A binder for holo-[acyl-carrier-protein] synthase, here from an unclassified member of Candidatus Omnitrophota, faces a problem of mixed chemistry. The site consists mostly of β-strands, where greasy side chains lie among small polar ones and exposed backbone. Covering the greasy groups sheds water favorably, but any polar group buried along with them needs a new hydrogen-bonding partner.

The target sequence, possibly a single domain of the protein, is: MIIGTGIDIIEVSRVKKALDIWGDKFLNRVFTKRELSYANKKKFPHENLAARFACKEAVLKAFGDTRVGVNLKNIEVLNDSKGKPEVILHEEARRFANKNKLNKIIVSMSHTNNYAVSNAILWRNEY

The starting design is an 82-residue minibinder: MDRPVIKLRVNLDEDENGLEKAEEALEEMAEKGEVDYVRLRLSENKDEAEEFAKSADADIIKFEIKVGGRFIYIVIIIFPAD

Predicted complex (target, then binder):
């Protein structure tokens, strides 16, 4: 049973602008060390960060009205050994997931030089 | 080849809530049965998006989105669990 879905689109220039203005303060507020390490290894690190930002937003949208107290760092987007994105929930996001019996999170990401997009589908146990 | 495809055109420059309709379409498609995984492609070229949409025999949602004065194309391919 679906808890919700989310889709988010971001212009990569917004990530670059946030970096220009805030530097590491922006990065450390939004991303975990593991996320930053992964993105910095990629050929297009800003585009990769933008896609992860969009993914966090998509998951947050899929939570619906109950996002109080959930910040983006609590929604950690990692990749398995085959490059498939996986979401790990921390703190308030994990508590929301447990309360709503979250079973499965499906996310996908894509980017160009100018845009990044992500989607999220959240499933709960029926029992 | 002629399976139902959801197509949406969204103008995010004029409708700040335009993605809500896209999210509803994704939810409707995913409610047909348990989803195993999703493939997603963002393209700034319509022909690339169409080629991606043809890459699998599965449920497909296509978005044509105007944002920042430009069109982008998003294709979502939904693969059910067996």
């Amino acid at each position: 049973m679906i808890i919700g879905t989310g889709i988010d689109i971001i212009e990569v220039s917004r990530v670059k602008k946030a970096l220009d203005i805030w530097g590491d303060k922006f990065l450390n507020r939004v991303f975990t060390k593991r996320e930053l390490s992964y993105a910095n290894k990629k050929k297009f690190p800003h585009e990769n960060l933008a896609a992860r930002f969009a993914c966090k937003e998509a998951v947050l949208k899929a939570f619906g009205d109950t996002r109080v107290g959930v910040n983006l760092k609590n929604i950690e987007v990692l990749n398995d050994s085959k490059g498939k994105p996986e979401v790990i929930l921390h703190e308030e996001a994990r508590r929301f997931a447990n309360k709503n019996k979250l079973n499965k999170i499906i996310v996908s990401m894509s980017h160009t030089n100018n845009y990044a997009v992500s989607n999220a589908i959240l499933w709960r146990n029926e029992y | 080849m002629d399976r139902p495809v959801i197509k949406l055109r969204v103008n995010l420059d004029e409708d700040e809530n335009g993605l809500e309709k896209a999210e509803e379409a994704l939810e409707e498609m995913a409610e047909k049965g348990e989803v195993d995984y999703v493939r997603l492609r963002l393209s700034e070229n319509k022909d690339e998006a169409e080629e991606f949409a043809k890459s699998a025999d599965a449920d497909i949602i296509k978005f044509e989105i105007k944002v920042g004065g430009r069109f982008i194309y998003i294709v979502i391919i939904i693969f059910p669990a067996d």

All structures and outcomes described here are computed, and none has been measured. The binder meets the target with its first helix, several strands and adjoining loops. Each trial makes substitutions in the baseline, the best design so far, and is compared with it.

Trial 1 changes L to K at position 19 and E to I at position 34, and predicted binding is greatly reduced. In the binder's helix, L19 rests against target I7 and I9. Lysine trades that packing for a salt bridge with target D8, close to the like charge of target K61. In a binder loop, I34 loses the glutamate's salt bridge to target K104 and only grazes target W123. Either change could be costly, and neither is kept.

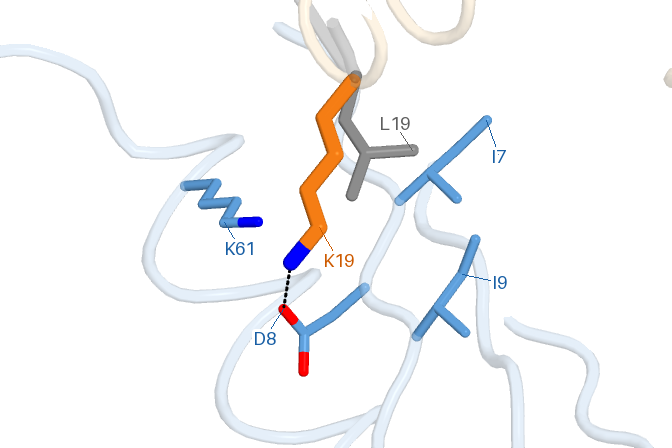
L to K at binder position 19 beside target I7, D8, I9 and K61, with the old side chain gray, the new one orange and target residues blue. In every panel, a dashed line is a polar contact in that particular model; the description keeps to bonds found in a majority of the models.

Trial 2 makes V to T at position 38 and V to L at position 67, and predicted binding is improved. On the binder's second strand, T38 retains a backbone hydrogen bond to target S108 and exchanges packing on target I106 for hydrogen bonds to target S108 and N119. On the third strand, the longer L67 still holds target Y115 and also reaches target I9 and E11. A well-matched hydroxyl and wider packing may both contribute. This design becomes the baseline.

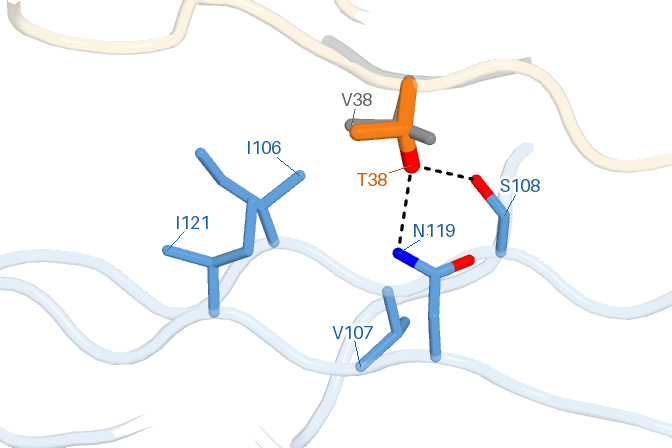
V to T at binder position 38, with target I106, S108 and N119.

Trial 3, E to D at position 27 with E to G at position 44, is predicted to destabilize the complex severely. In the baseline, binder E27 lies against target I2 and T5, while binder E44 hydrogen-bonds to target T112 and N114. The variant cannot be placed reliably on the target, so no new contacts can explain the result. The baseline stands.

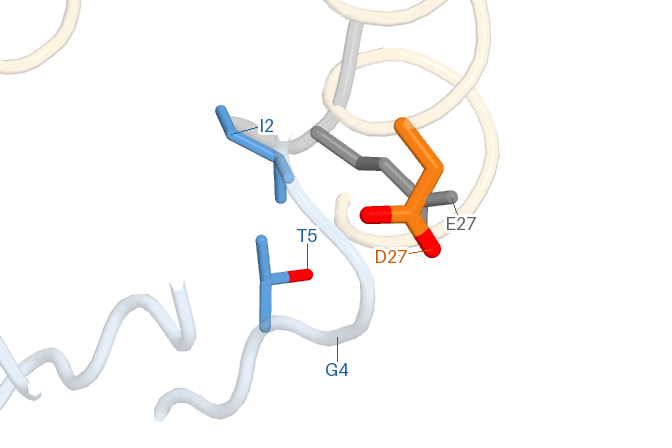
E to D at binder position 27, with target I2, G4 and T5.

Trial 4 substitutes L to I at positions 40 and 42, leaving predicted binding essentially unchanged. Both second-strand residues still cover target V117, and binder I42 preserves the backbone hydrogen bond to target S110. Binder T38 loses its backbone bond to target S108, apparently at little cost. The isomers seem interchangeable here, and the leucines stay.

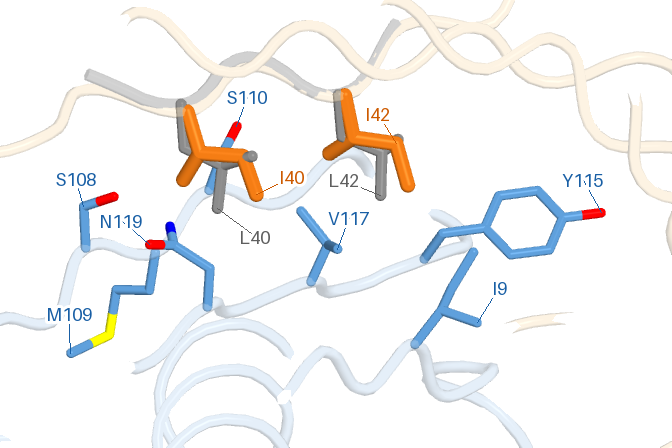
L to I at binder positions 40 and 42, with target S108, M109, S110 and V117.

Trial 5 combines R to L at position 39 with L to F at position 42 and is predicted to weaken binding sharply. Binder residue 39 only brushes target S108 in either form. Binder F42 loses the backbone bond to target S110 and the packing on target I9 and A116, while binder L40 slips off target S108 and M109. The ring may disturb the fit between strands. The pair is discarded.

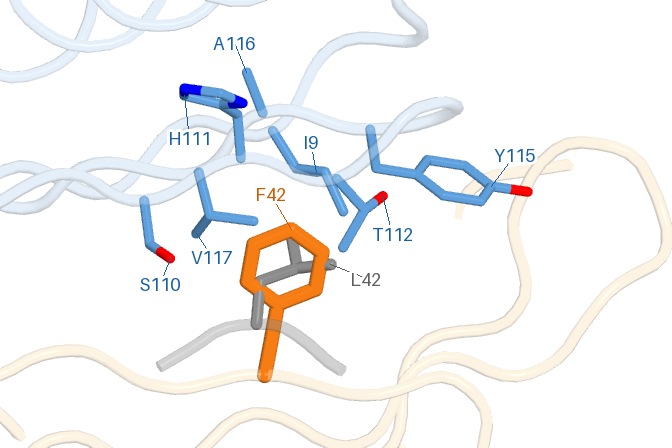
L to F at binder position 42, with target I9, S110, Y115 and A116.

In trial 6, R to S at position 70 and I to L at position 74 make no real difference to predicted binding. Binder R70 scarcely meets target N114 and Y115, so serine has little to lose. On the fourth strand, binder L74 covers target V117 as isoleucine does. Neither is retained.

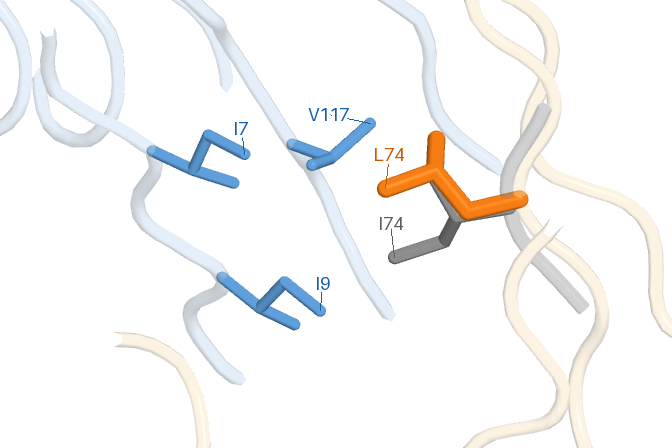
I to L at binder position 74, with target I7, I9 and V117.

Trial 7 introduces E to N at position 23 and L to V at position 40, which together are predicted to strengthen binding. In the binder's helix, E23 forms a salt bridge with target K61 and a hydrogen bond to the backbone of target I7. N23 instead hydrogen-bonds to the backbone of target T5 and G6 and to the T5 side chain. An amide both donates and accepts hydrogen bonds, which may suit this exposed strand. Binder V40 covers less than leucine but keeps target S108, M109 and V117. The credit cannot be divided, and both enter the baseline.

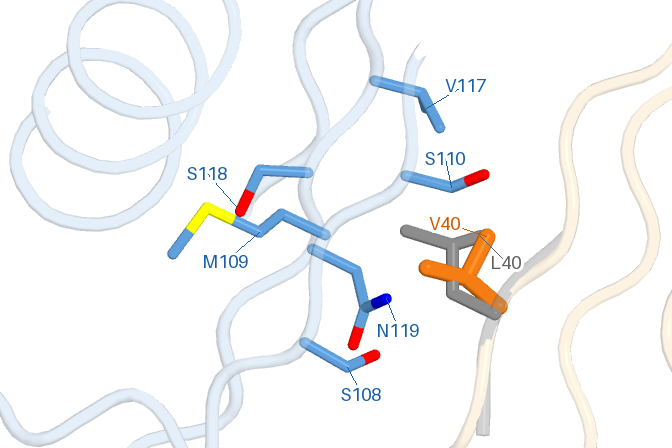
L to V at binder position 40, with target S108, M109 and V117.

Trial 8, E to V at position 34 with I to Y at position 65, is expected to hurt binding. Like isoleucine earlier, binder V34 cannot pair with target K104 and makes little contact with target W123. Binder D36 takes over the salt bridge, but binder V35 loses its backbone bond to that lysine. Binder Y65 still meets target I9. The rearranged loop is a plausible cause, although the tyrosine's bulk could also matter. Both are dropped.

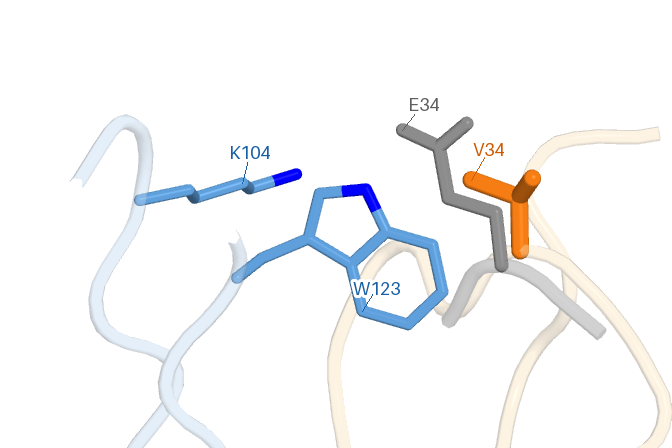
E to V at binder position 34, with target K104 and W123.

Trial 9 changes Y to S at position 37 and R to D at position 70, with no appreciable effect on predicted binding. Binder residue 37 remains at the fringe of target I106. Binder D70 gains a hydrogen bond to target Y115, but an exposed bond competes with water and may be worth little. The baseline is kept.

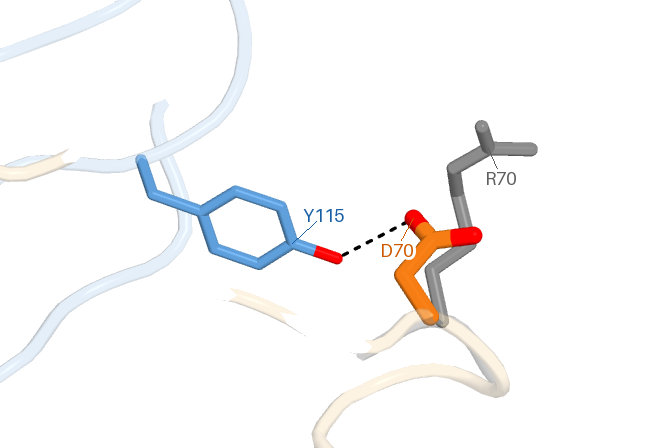
R to D at binder position 70, with target Y115.

With V to A at position 40 and E to D at position 44, trial 10 leaves predicted binding about level. Binder A40 keeps target S108 and M109 but no longer reaches V117. The shorter binder D44 lets go of target N114 and Y115. These contacts therefore look dispensable, suggesting that the loss in trial 3 involves glycine's flexibility or position 27. Neither is adopted.

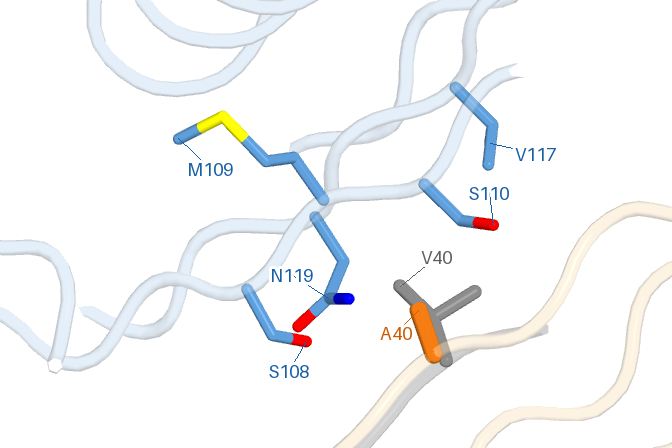
V to A at binder position 40, with target S108, M109 and V117.

Trial 11 makes A to I at position 30 and S to Q at position 43, and predicted binding holds steady. From the helix, binder I30 adds target I2 and T5 to its contact with I121, while binder E27 loses T5, so packing may simply be redistributed. Binder residue 43 stays marginal to target T112. The baseline remains.

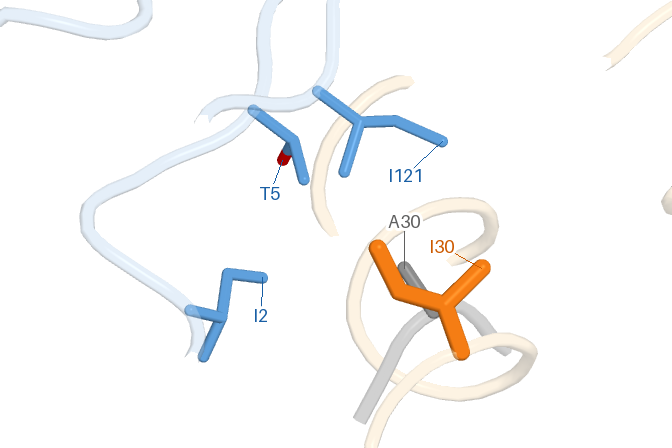
A to I at binder position 30, with target I2, T5 and I121.

Trial 12 pairs F to L at position 63 with I to V at position 65 and is predicted neither to improve nor to impair binding. On the third strand, binder L63 falls out of contact with target I7, whereas binder V65 still reaches target I9. Slightly smaller hydrophobic groups seem adequate, but are not carried forward.

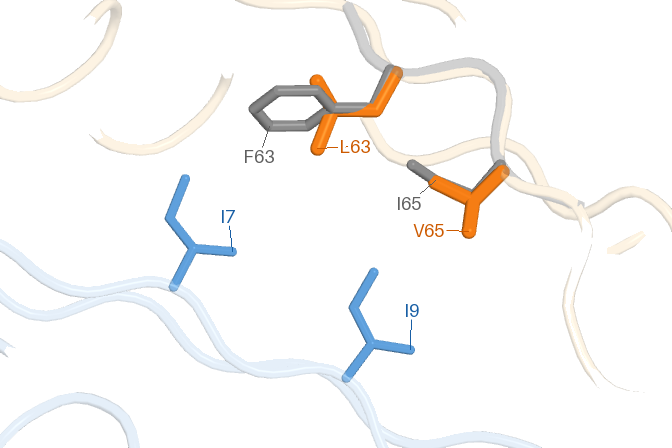
F to L at binder position 63 and I to V at position 65, with target I7 and I9.

In trial 13, L to N at position 26 and R to Q at position 41 leave predicted binding unchanged. Binder N26 replaces packing on target T5 with hydrogen bonds to target N119 and the backbone of target G6. Binder T38 meanwhile loses its bond to N119, so gains and losses may cancel. Binder residue 41 hardly engages target S110 either way. Both are set aside.

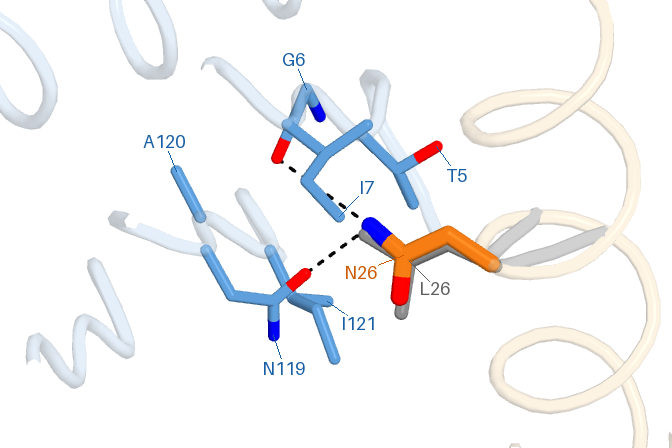
L to N at binder position 26, with target T5, G6 and N119.

Trial 14, G to D at position 68 with I to V at position 74, is expected neither to help nor to hurt. In a binder loop, D68 hydrogen-bonds to target Y115 but approaches the like charge of target E11, and binder L67 loses its backbone bond to Y115. Binder V74 keeps target V117 and releases I9. Despite these losses the design only matches the baseline, which stays.

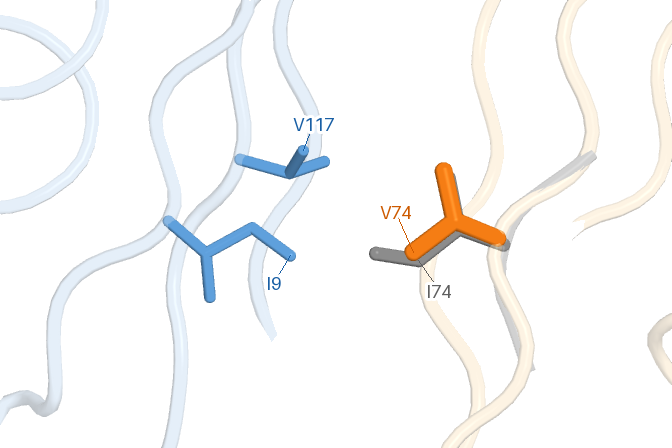
I to V at binder position 74, with target I9 and V117.

Trial 15 substitutes E to Q at position 31 and R to W at position 41, and predicted binding is much the same. Binder Q31 lies on target I2 as glutamate does, suggesting that the charge is unimportant. Even tryptophan at binder position 41 only skims target S110. Neither is kept.

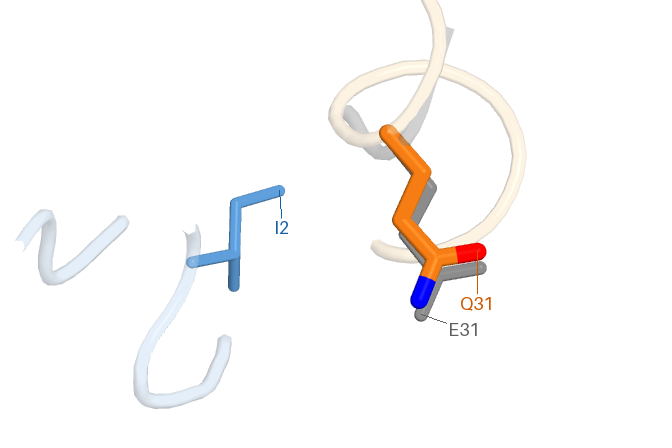
E to Q at binder position 31, with target I2.

Trial 16 changes L to M at position 12 and I to E at position 65 and is predicted to impair binding. Binder M12 loses the loop's contact with target I9, a loss tolerated in trials 9 and 14. Binder E65 sets a carboxylate against that same isoleucine, where shedding water is probably expensive. Farther away, binder V35 loses its hold on target K104 and I106. The baseline is retained.

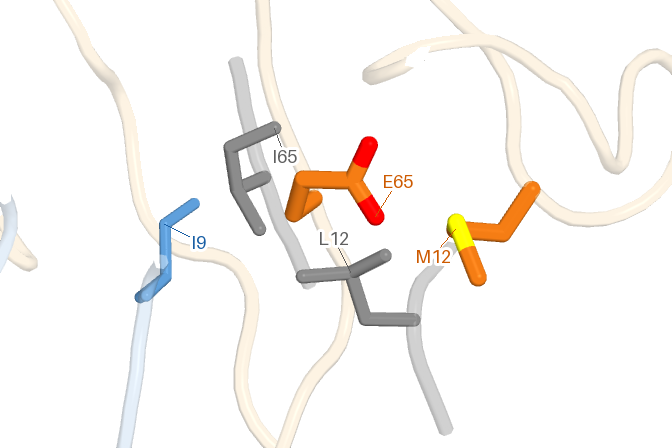
L to M at binder position 12 and I to E at position 65, with target I9.

In trial 17, R to Q at position 39 and L to W at position 42 are predicted to destabilize the complex greatly. Binder residue 39 remains peripheral to target S108. Binder W42 gains a hydrogen bond to the backbone of target Y115 but, like phenylalanine, loses the backbone bond to target S110 and the packing on target A116. Excess bulk is the likelier explanation, though both aromatic variants also remove binder R39. Neither substitution is kept.

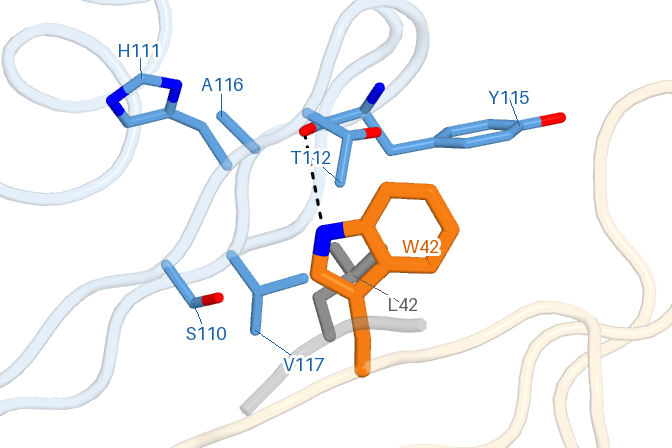
L to W at binder position 42, with target S110, Y115, A116 and V117.

The best design comes from trial 7 and carries N23, T38, V40 and L67. Its predicted binding is improved over the start, and its interface is modelled with confidence.

Its sequence is: MDRPVIKLRVNLDEDENGLEKANEALEEMAEKGEVDYTRVRLSENKDEAEEFAKSADADIIKFEIKLGGRFIYIVIIIFPAD

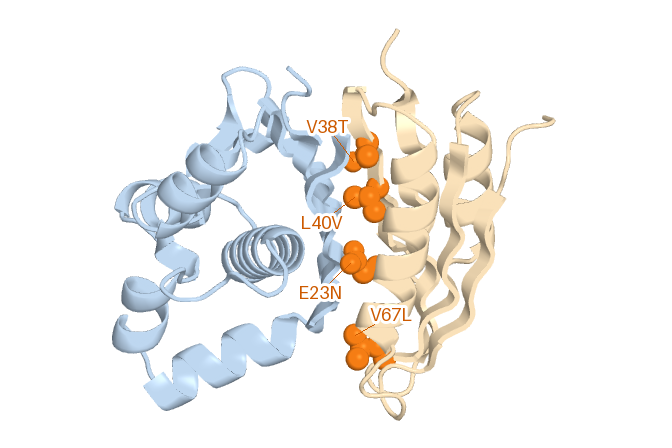
The whole final complex, with the target pale blue, the binder pale orange and side chains that differ from the start as orange spheres.

For this target, the predictions favor neutral hydrogen-bonding groups along the strands: binder N23 against target T5 and G6, and binder T38 against target S108 and N119. They favor aliphatic side chains over the greasy patches, with leucine at binder positions 19 and 67, leucine or isoleucine at 42, and isoleucine or valine at 65. Binder positions 40 and 74 accept several aliphatic sizes, and E34 appears worth keeping opposite target K104.

The predictions disfavor aromatic rings at binder position 42, lysine at 19, hydrophobic replacements at 34, tyrosine or glutamate at 65, and aspartate at 27 combined with glycine at 44. Each preference is an inference from paired substitutions. Changes at the fringe, such as binder positions 37, 41, 43 and 70, are expected to offer little.